Researcher: The target is a molybdopterin-binding protein from Bacteroidota, possibly just one domain of it.

Target sequence: MKLQAADLARMKRVTVSMKDRDGNEHAYTGVAVGEILEMAGVTTGKHLRGENLTKYMLVKCADGYEVLFSLAELDADFTDRTVIVADQSEGKPLPPGKGPFRLVVPGEKKPARCSFQVTELVIKFAKE

Starting binder, 64 residues: GLSKAELMYLAEQEMYIAMKRALRKAGKALGLDYDHEVFEEFEEKNKGVIELMKKALKEAIEAQ

Predicted complex (target, then binder):
């Protein structure tokens, strides 16, 4: 799924807090990844069982950097952590080096999966 | 139809993408890992050069 501003603007908006590299908490606003996956008809909730637990989301960035999440990491039945695709920080659009979209992963100790300039979310199955 | 402010944002965005791609490719050639923490460290160490590049882009766009 390629990310577009018009699509995210029509979805439920949430704000989460995450500690940045400066050591301070910053508010990020966007759409929960779980909501994006549900809208796209991806396996979630009570259907996320058995072989479906080997499904993952590949996050693609404009510079070619990629990270992944298991679907379980993104699911409210498995975790209280809300991973979002953010388009705002502190009520303002993201800076050009990080935006228009970034991934925000609250409480994750290393920021390597809090990627910048996210362009696409791809669902894959570890079994080929 | 884009305003000059919109053009400036897009031009800076493309500049950052190009910098990240170059850093990722150089790191791969040297057997070094790349992630966005590596880019943030690069950005901090090179803030002065990056600001000069942004200023040059702004001047070019305003001359249009």
């Amino acid at each position: 799924m390629k990310l577009q501003a018009a699509d995210l603007a029509r979805m439920k908006r949430v704000t989460v807090s995450m500690k940045d590299r400066d050591g301070n908490e910053h508010a990020y606003t966007g759409v929960a990844v779980g909501e994006i996956l549900e809208m796209a008809g991806v396996t979630t909730g009570k259907h996320l069982r058995g072989e479906n637990l080997t499904k993952y989301m590949l996050v693609k960035c404009a510079d070619g950097y990629e990270v992944l999440f298991s679907l379980a990491e993104l699911d409210a039945d498995f975790t209280d952590r809300t991973v979002i695709v953010a388009d705002q920080s502190e009520g303002k659009p993201l800076p050009p080096g990080k935006g228009p979209f970034r991934l925000v992963v609250p409480g994750e100790k290393k920021p390597a999966r809090c990627s910048f300039q996210v362009t696409e979310l791809v669902i894959k199955f570890a079994k080929e | 139809g884009l305003s000059k402010a919109e053009l400036m944002y897009l031009a800076e965005q493309e500049m950052y993408i190009a910098m990240k791609r170059a850093l990722r490719k150089a790191g791969k050639a040297l057997g070094l890992d790349y992630d966005h923490e590596v880019f943030e460290e690069f950005e901090e160490k090179n803030k002065g050069v990056i600001e000069l590049m942004k200023k040059a882009l702004k001047e070019a766009i305003e001359a249009q």

Where is the site?

Modeller: Mostly on target loops: the stretch around Asp63 and Tyr65, the proline-rich run from Leu94 to Pro100, a patch including Pro111, Phe116 and Gln117, and Arg21. The binder meets it with two helices and their connecting loop. All structures and binding outcomes here come from computation, not from experiment.

Researcher: Each mutant is built on, and compared with, the best design so far, the incumbent. What about glutamate in place of the binder's Lys20 and aspartate in place of Glu37?

Modeller: Lys20 lies against target Asp63 and Phe116 and hydrogen-bonds to Gln117 and the Gly97 backbone; Glu37 touches target Pro111. Predicted binding is essentially unchanged, so neither is kept. Glu20 loses those bonds and brings like charge near Asp63, while Asp37 gains a salt bridge to target Arg21, perhaps compensating.

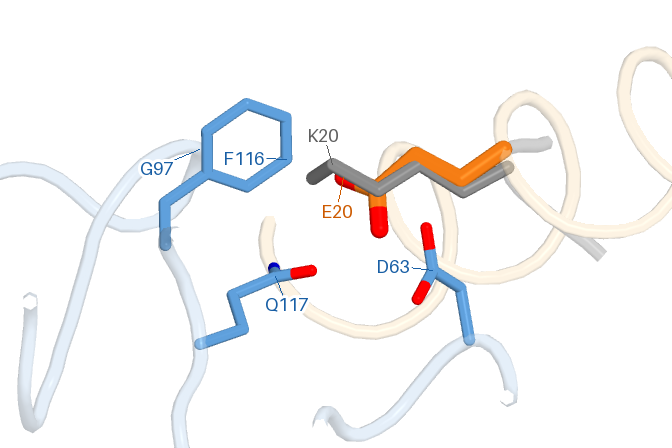
Glutamate replacing Lys20 near target Asp63, Gly97, Phe116 and Gln117, with the old side chain gray, the new orange and target residues blue, as in all close-ups. Each close-up shows one of several predicted models, with close polar atoms joined by dashes; the text counts only contacts that most of the models share.

Researcher: And methionine in place of Lys20, with aspartate in place of Glu62?

Modeller: Lys20 has those same partners, and Glu62 has no steady target contact. This pair is predicted to improve binding and becomes the incumbent. Met20 rests on target Asp63 and Gln117, and binder Tyr34 gains packing against Asp63. An uncharged chain may be cheaper to bury here, though Asp62, still out of contact, could contribute.

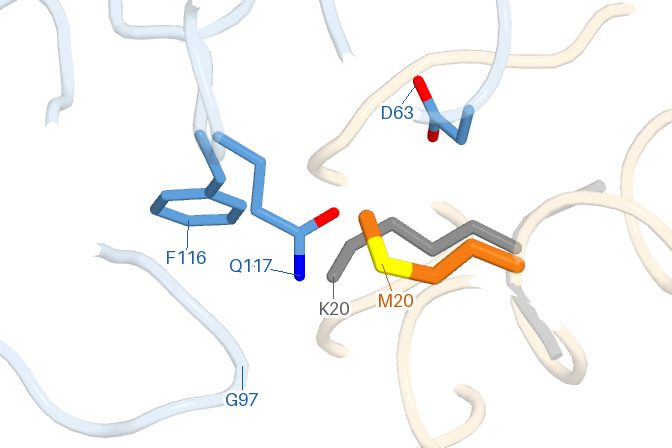
Methionine replacing Lys20, with target Asp63, Gly97, Phe116 and Gln117.

Researcher: Lysine in place of Glu14 and threonine in place of Ile17?

Modeller: Glu14 makes no lasting contact; Ile17 touches target Ala62 and Gln117. The mutant is predicted to improve binding, and both mutations carry forward. Thr17 keeps Ala62 and hydrogen-bonds to Gln117, while binder Met20 reaches target Phe116. A small hydroxyl side chain plausibly suits that polar neighbour, but Lys14's share is unknown.

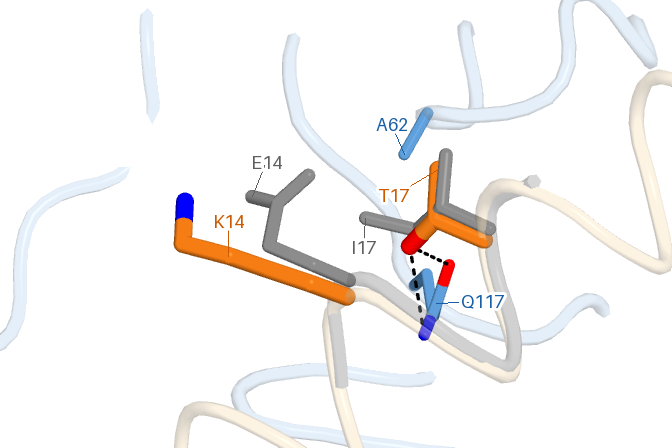
Threonine replacing Ile17 and lysine replacing Glu14, with target Ala62 and Gln117.

Researcher: Histidine in place of Arg24 and glutamine in place of Glu40?

Modeller: Arg24 touches target Gly64. Glu40 lies against target Arg21 and Phe116 and now forms a salt bridge with Lys98. Together the mutations are predicted to impair binding. His24 retains Gly64 and bonds to the target's Asp63 backbone, but neutral Gln40 gives up the salt bridge, the likelier cost.

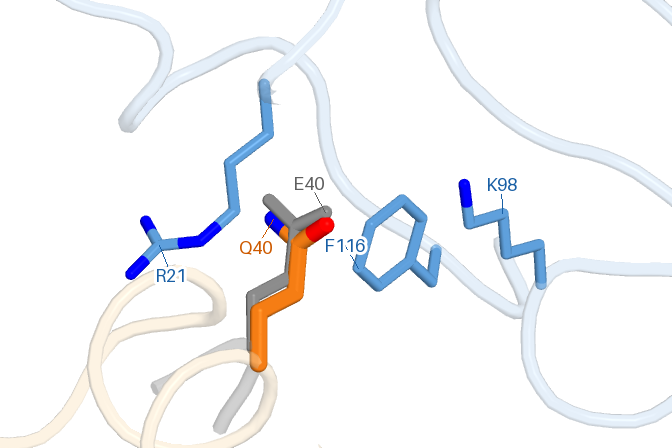
Glutamine replacing Glu40, with target Arg21, Lys98 and Phe116.

Researcher: What about phenylalanine in place of Tyr9 and lysine in place of Glu37?

Modeller: Tyr9 hydrogen-bonds to the target's Leu94 backbone and covers Pro95 and Pro96; Glu37 touches target Pro111. This mutant is predicted to impair binding severely. Lacking the hydroxyl, Phe9 keeps only Pro96. Lys37 still meets Pro111, but its positive charge may be unwelcome near target Arg21.

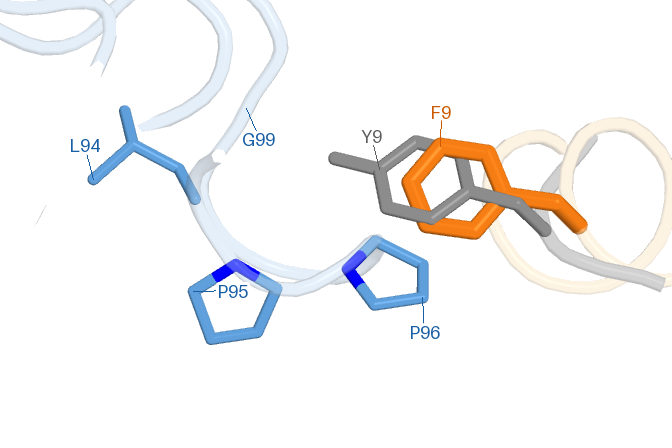
Phenylalanine replacing Tyr9, with target Leu94, Pro95 and Pro96.

Researcher: Lysine in place of Arg24 and serine in place of Tyr34?

Modeller: Arg24 meets target Gly64, while Tyr34, in the binder's loop, hydrogen-bonds to target Asp63 and packs against it and Tyr65. The pair is predicted to impair binding sharply. Both replacements merely graze the target. Serine has a hydroxyl too, but presumably lacks the reach to deliver it to Asp63.

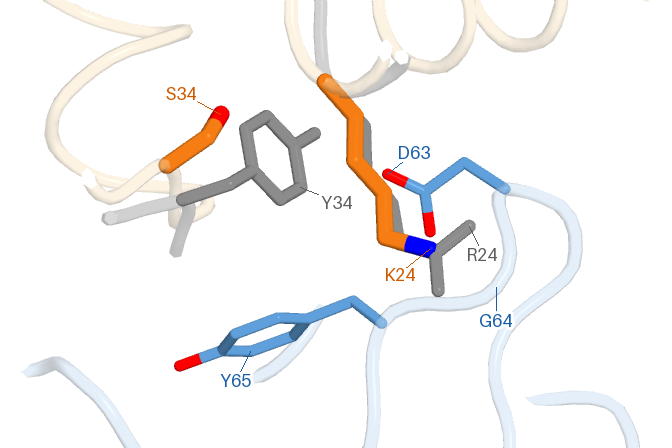
Lysine replacing Arg24 and serine replacing Tyr34, with target Asp63, Gly64 and Tyr65.

Researcher: Glutamine in place of Glu40, this time with tyrosine in place of Glu44?

Modeller: These glutamates form salt bridges with target Lys98 and Arg21, respectively. Replacing them is predicted to impair binding. Gln40 holds only target Phe116, and Tyr44 hardly reaches Arg21. Binder Glu41 takes over the Arg21 bridge, which leaves the lost Lys98 pairing as a suspect again.

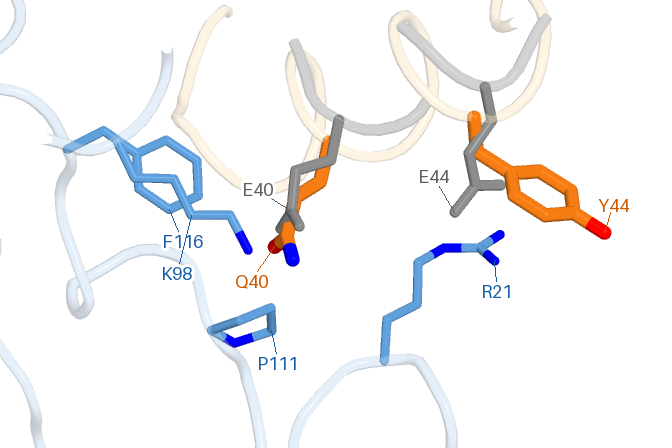
Glutamine replacing Glu40 and tyrosine replacing Glu44, with target Arg21, Lys98 and Phe116.

Researcher: Isoleucine in place of Phe39 and lysine in place of Glu41?

Modeller: Phe39 touches target Phe116, and Glu41 only brushes target Arg21. The prediction shows no real change in binding, so the incumbent stays. Ile39 loses contact, Lys41 lies against Arg21, and binder Glu37 gains a salt bridge to that arginine. Both positions seem peripheral.

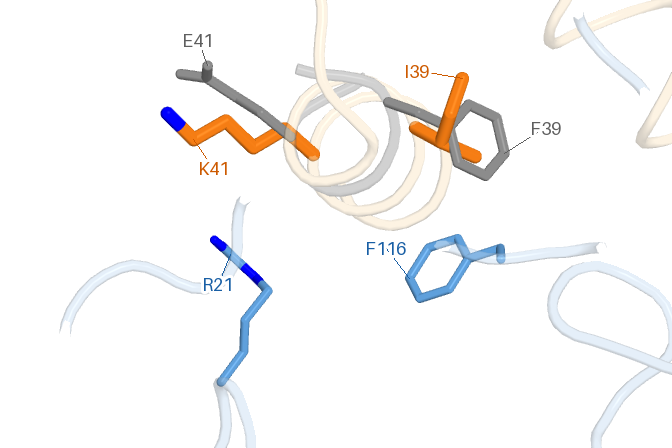
Isoleucine replacing Phe39 and lysine replacing Glu41, with target Arg21 and Phe116.

Researcher: Valine in place of Leu23 and glutamate in place of Leu32?

Modeller: Neither leucine, one in the first helix and one in the loop, steadily touches the target. The mutant is predicted to improve binding and becomes the incumbent. The new residues make no steady contact either, so contacts don't explain the gain; an effect on the binder's own fold is possible.

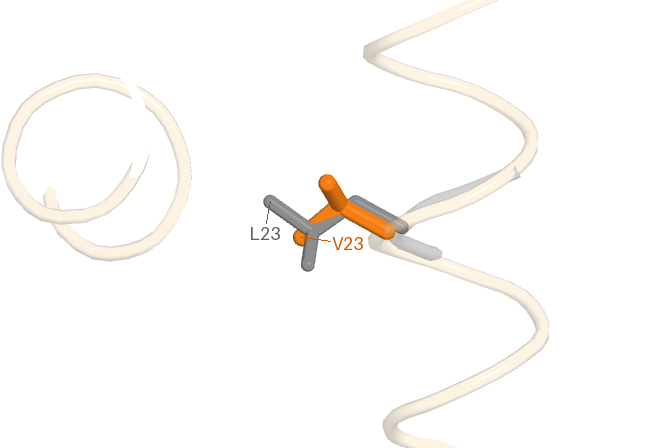
Valine replacing Leu23, with no target residue near enough to draw.

Researcher: Asparagine in place of Arg24 and valine in place of His36?

Modeller: Arg24 currently bonds to the target's Asp63 backbone and touches Gly64. His36 nestles among target Cys61, Tyr65, Ser115 and Phe116, hydrogen-bonding to Asp63 and the Phe116 backbone. These mutations are predicted to impair binding greatly. Asn24 keeps its bond but loses Gly64. Val36 still packs widely but forms neither hydrogen bond, suggesting that filling this pocket is not enough.

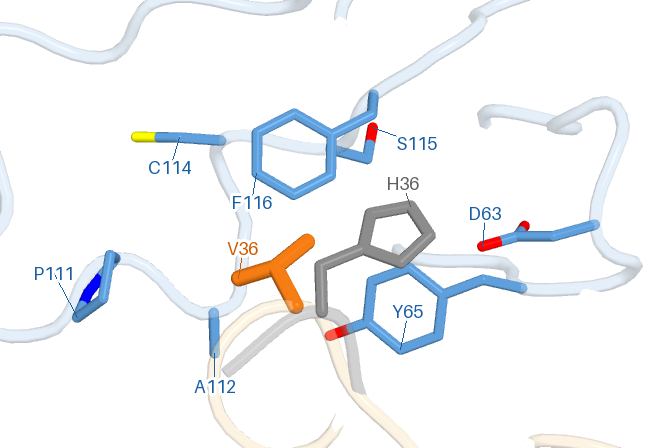
Valine replacing His36, with target Asp63, Tyr65, Ser115 and Phe116.

Researcher: Isoleucine in place of the binder's own Arg21, and alanine in place of Glu44?

Modeller: Binder Arg21 bonds to the target's Ala62 backbone and touches Asp63; Glu44 pairs with target Arg21. Binding is predicted to stay about level, and neither is adopted. Ile21 keeps only the Asp63 contact and Ala44 has none, so the lost hydrogen bond and salt bridge appear dispensable.

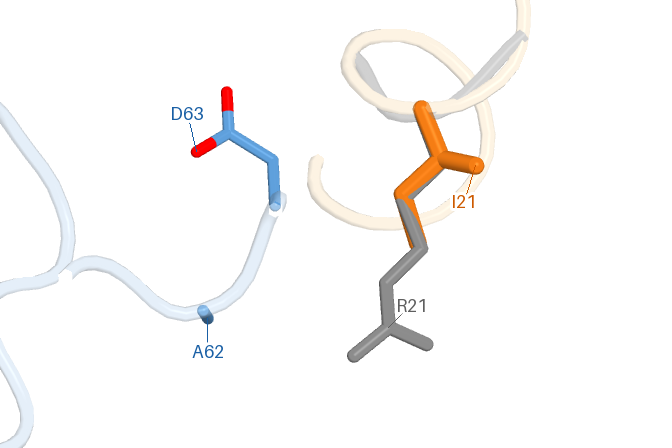
Isoleucine replacing binder Arg21, with target Ala62 and Asp63.

Researcher: Asparagine in place of Glu12 and leucine in place of Glu37?

Modeller: They rest on target Pro96 and Pro111, respectively. The combination is predicted to impair binding heavily. Both proline contacts survive, but binder Tyr34 loses its hold on target Asp63. That indirect loss, or the removal of two negative charges, may be responsible.

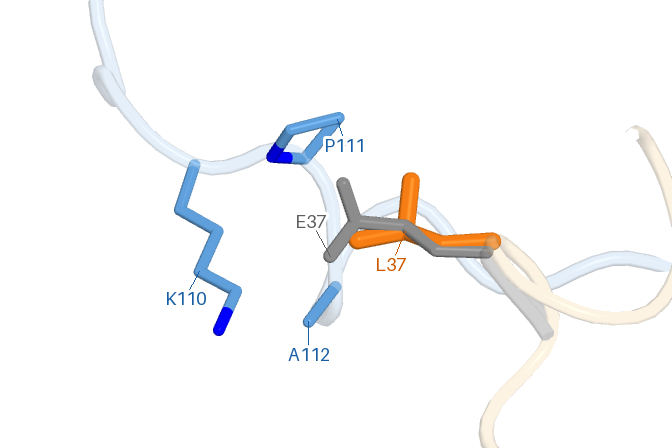
Leucine replacing Glu37, with target Lys110, Pro111 and Ala112.

Researcher: Tryptophan in place of Tyr16 and glutamine in place of Arg24?

Modeller: Tyr16 lies on target Gly97, and Arg24 meets target Asp63 and Gly64. This mutant is predicted to impair binding. Trp16 adds target Pro96, while Gln24 keeps the Asp63 backbone bond but loses Gly64. Binder Tyr34 also stops packing on Asp63, so losses there may outweigh the larger ring's gain.

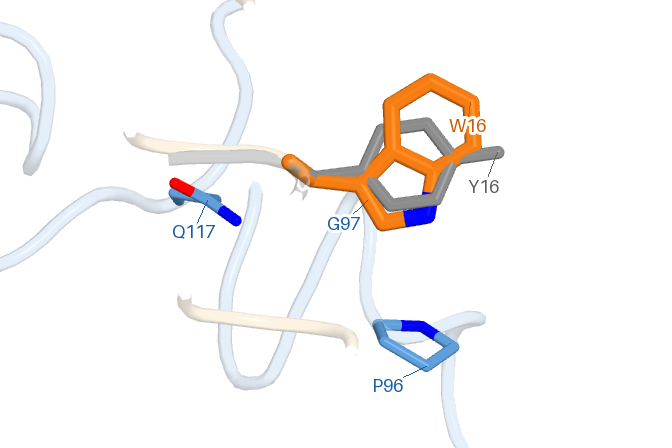
Tryptophan replacing Tyr16, with target Pro96, Gly97 and Gln117.

Researcher: Alanine in place of Arg24 and arginine in place of His36?

Modeller: Both existing residues bond to target Asp63, His36 from within its pocket. The swap is predicted to impair binding by a wide margin. Ala24 loses contact. Arg36 forms a salt bridge with Asp63 but abandons target Cys61 and Ser115, and binder Tyr34 loses Asp63. A new charge pair apparently cannot replace that network.

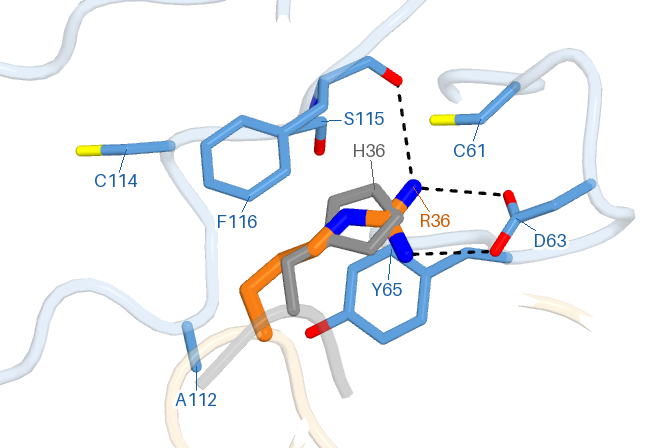
Arginine replacing His36, with target Cys61, Asp63, Tyr65, Ser115 and Phe116.

Researcher: Glutamine in place of Glu12 and lysine in place of Glu40?

Modeller: Glu12 touches target Pro96, and Glu40 sits by target Arg21, Lys98 and Phe116. The pair is predicted to impair binding drastically. No reliable bound arrangement emerges, so the new contacts are unknown. Repulsion of Lys40 by the target's Arg21 and Lys98 is a reasonable guess.

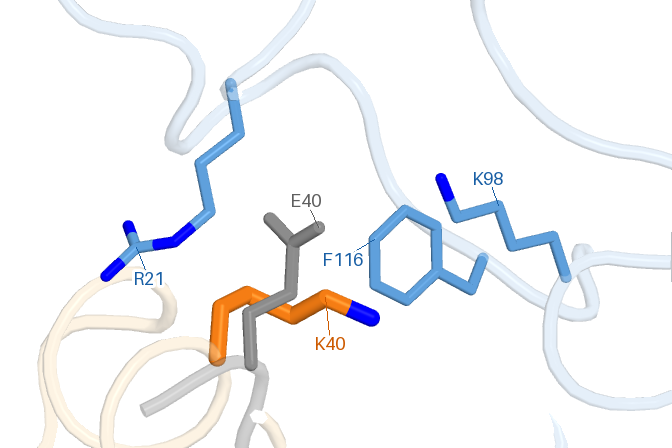
Lysine replacing Glu40, laid onto the earlier design's pose, with target Arg21, Lys98 and Phe116.

Researcher: Valine in place of Tyr9 and glutamine in place of Tyr16?

Modeller: Between them, these tyrosines cover the target from Leu94 to Gly97. Removing both is predicted to impair binding. Gln16 still meets Gly97, but Val9 touches only Pro96, losing Pro95 and the Leu94 bond as phenylalanine does. Tyrosine's length and hydroxyl probably both help there.

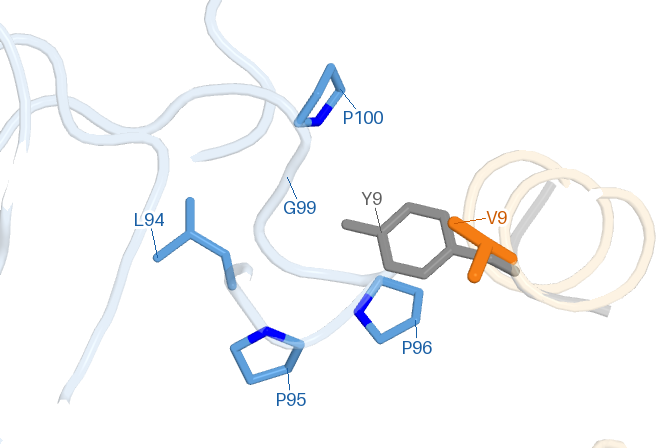
Valine replacing Tyr9, with target Leu94, Pro95 and Pro96.

Researcher: Arginine in place of Gln13 and tryptophan in place of Tyr16?

Modeller: Gln13's backbone bonds to target Gln117, and Tyr16 touches target Gly97. Here the mutations are predicted to impair binding. Arg13 lies on target Pro96 and Pro100 without that bond, and Trp16 again adds Pro96. Extra bulk against the prolines seems not to repay the loss.

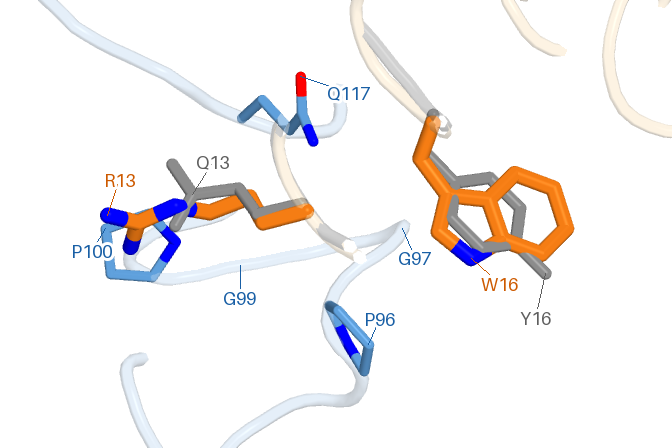
Arginine replacing Gln13 and tryptophan replacing Tyr16, with target Pro96, Gly97, Pro100 and Gln117.

Researcher: Arginine in place of both Tyr9 and Met20?

Modeller: Tyr9 holds target Leu94, Pro95 and Pro96; Met20 rests on target Asp63 and Phe116. The double mutation is predicted to impair binding. Arg9 keeps the Leu94 bond but loses Pro95. Arg20 bonds to target Gly97 and Gln117 but leaves Phe116, and binder Glu40 loses its bridge to target Lys98. Added positive charge may disturb that pairing.

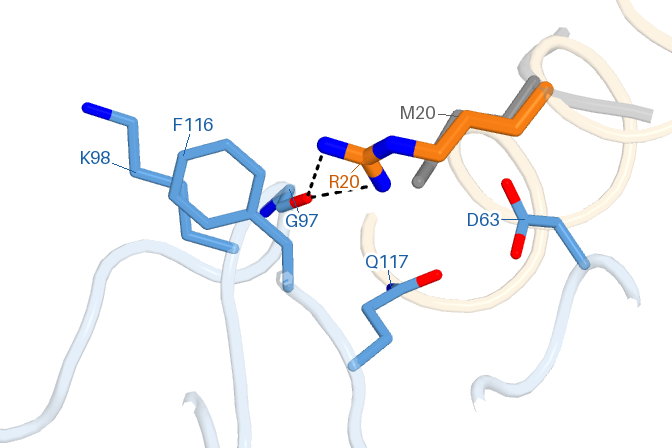
Arginine replacing Met20, with target Asp63, Gly97, Lys98, Phe116 and Gln117.

Researcher: Which design is best overall?

Modeller: The one carrying Lys14, Thr17, Met20, Val23, Glu32 and Asp62. It is predicted to bind far better than the start, with a confidently modelled interface.

Final sequence: GLSKAELMYLAEQKMYTAMMRAVRKAGKALGEDYDHEVFEEFEEKNKGVIELMKKALKEAIDAQ

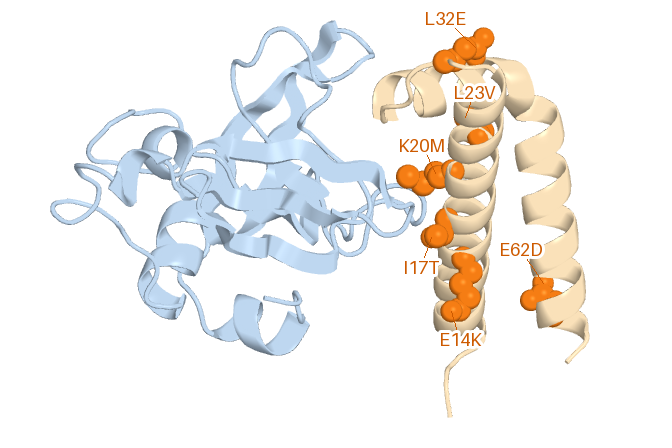
The final complex, target pale blue and binder pale orange, with side chains that differ from the start as orange spheres.

Researcher: What does this target want from a binder?

Modeller: Mutations come in pairs, so individual roles remain inferences. The predictions favor surrounding target Asp63 with the binder's His36, which both fits its pocket and hydrogen-bonds, Tyr34, whose ring carries a hydroxyl into reach, and the long Arg24. They favor tyrosines at binder positions 9 and 16 along the proline-rich loop, a small polar threonine at 17 and an uncharged methionine at 20. Binder Glu40 should stay acidic to pair with target Lys98, and acids at 12 and 37 look safest too. Positions 21, 39, 41 and 44 appear more forgiving.

The predictions argue against positive charge at 37 or 40, against shrinking the residues around target Asp63, and against adding bulk or a salt bridge at the expense of existing hydrogen bonds.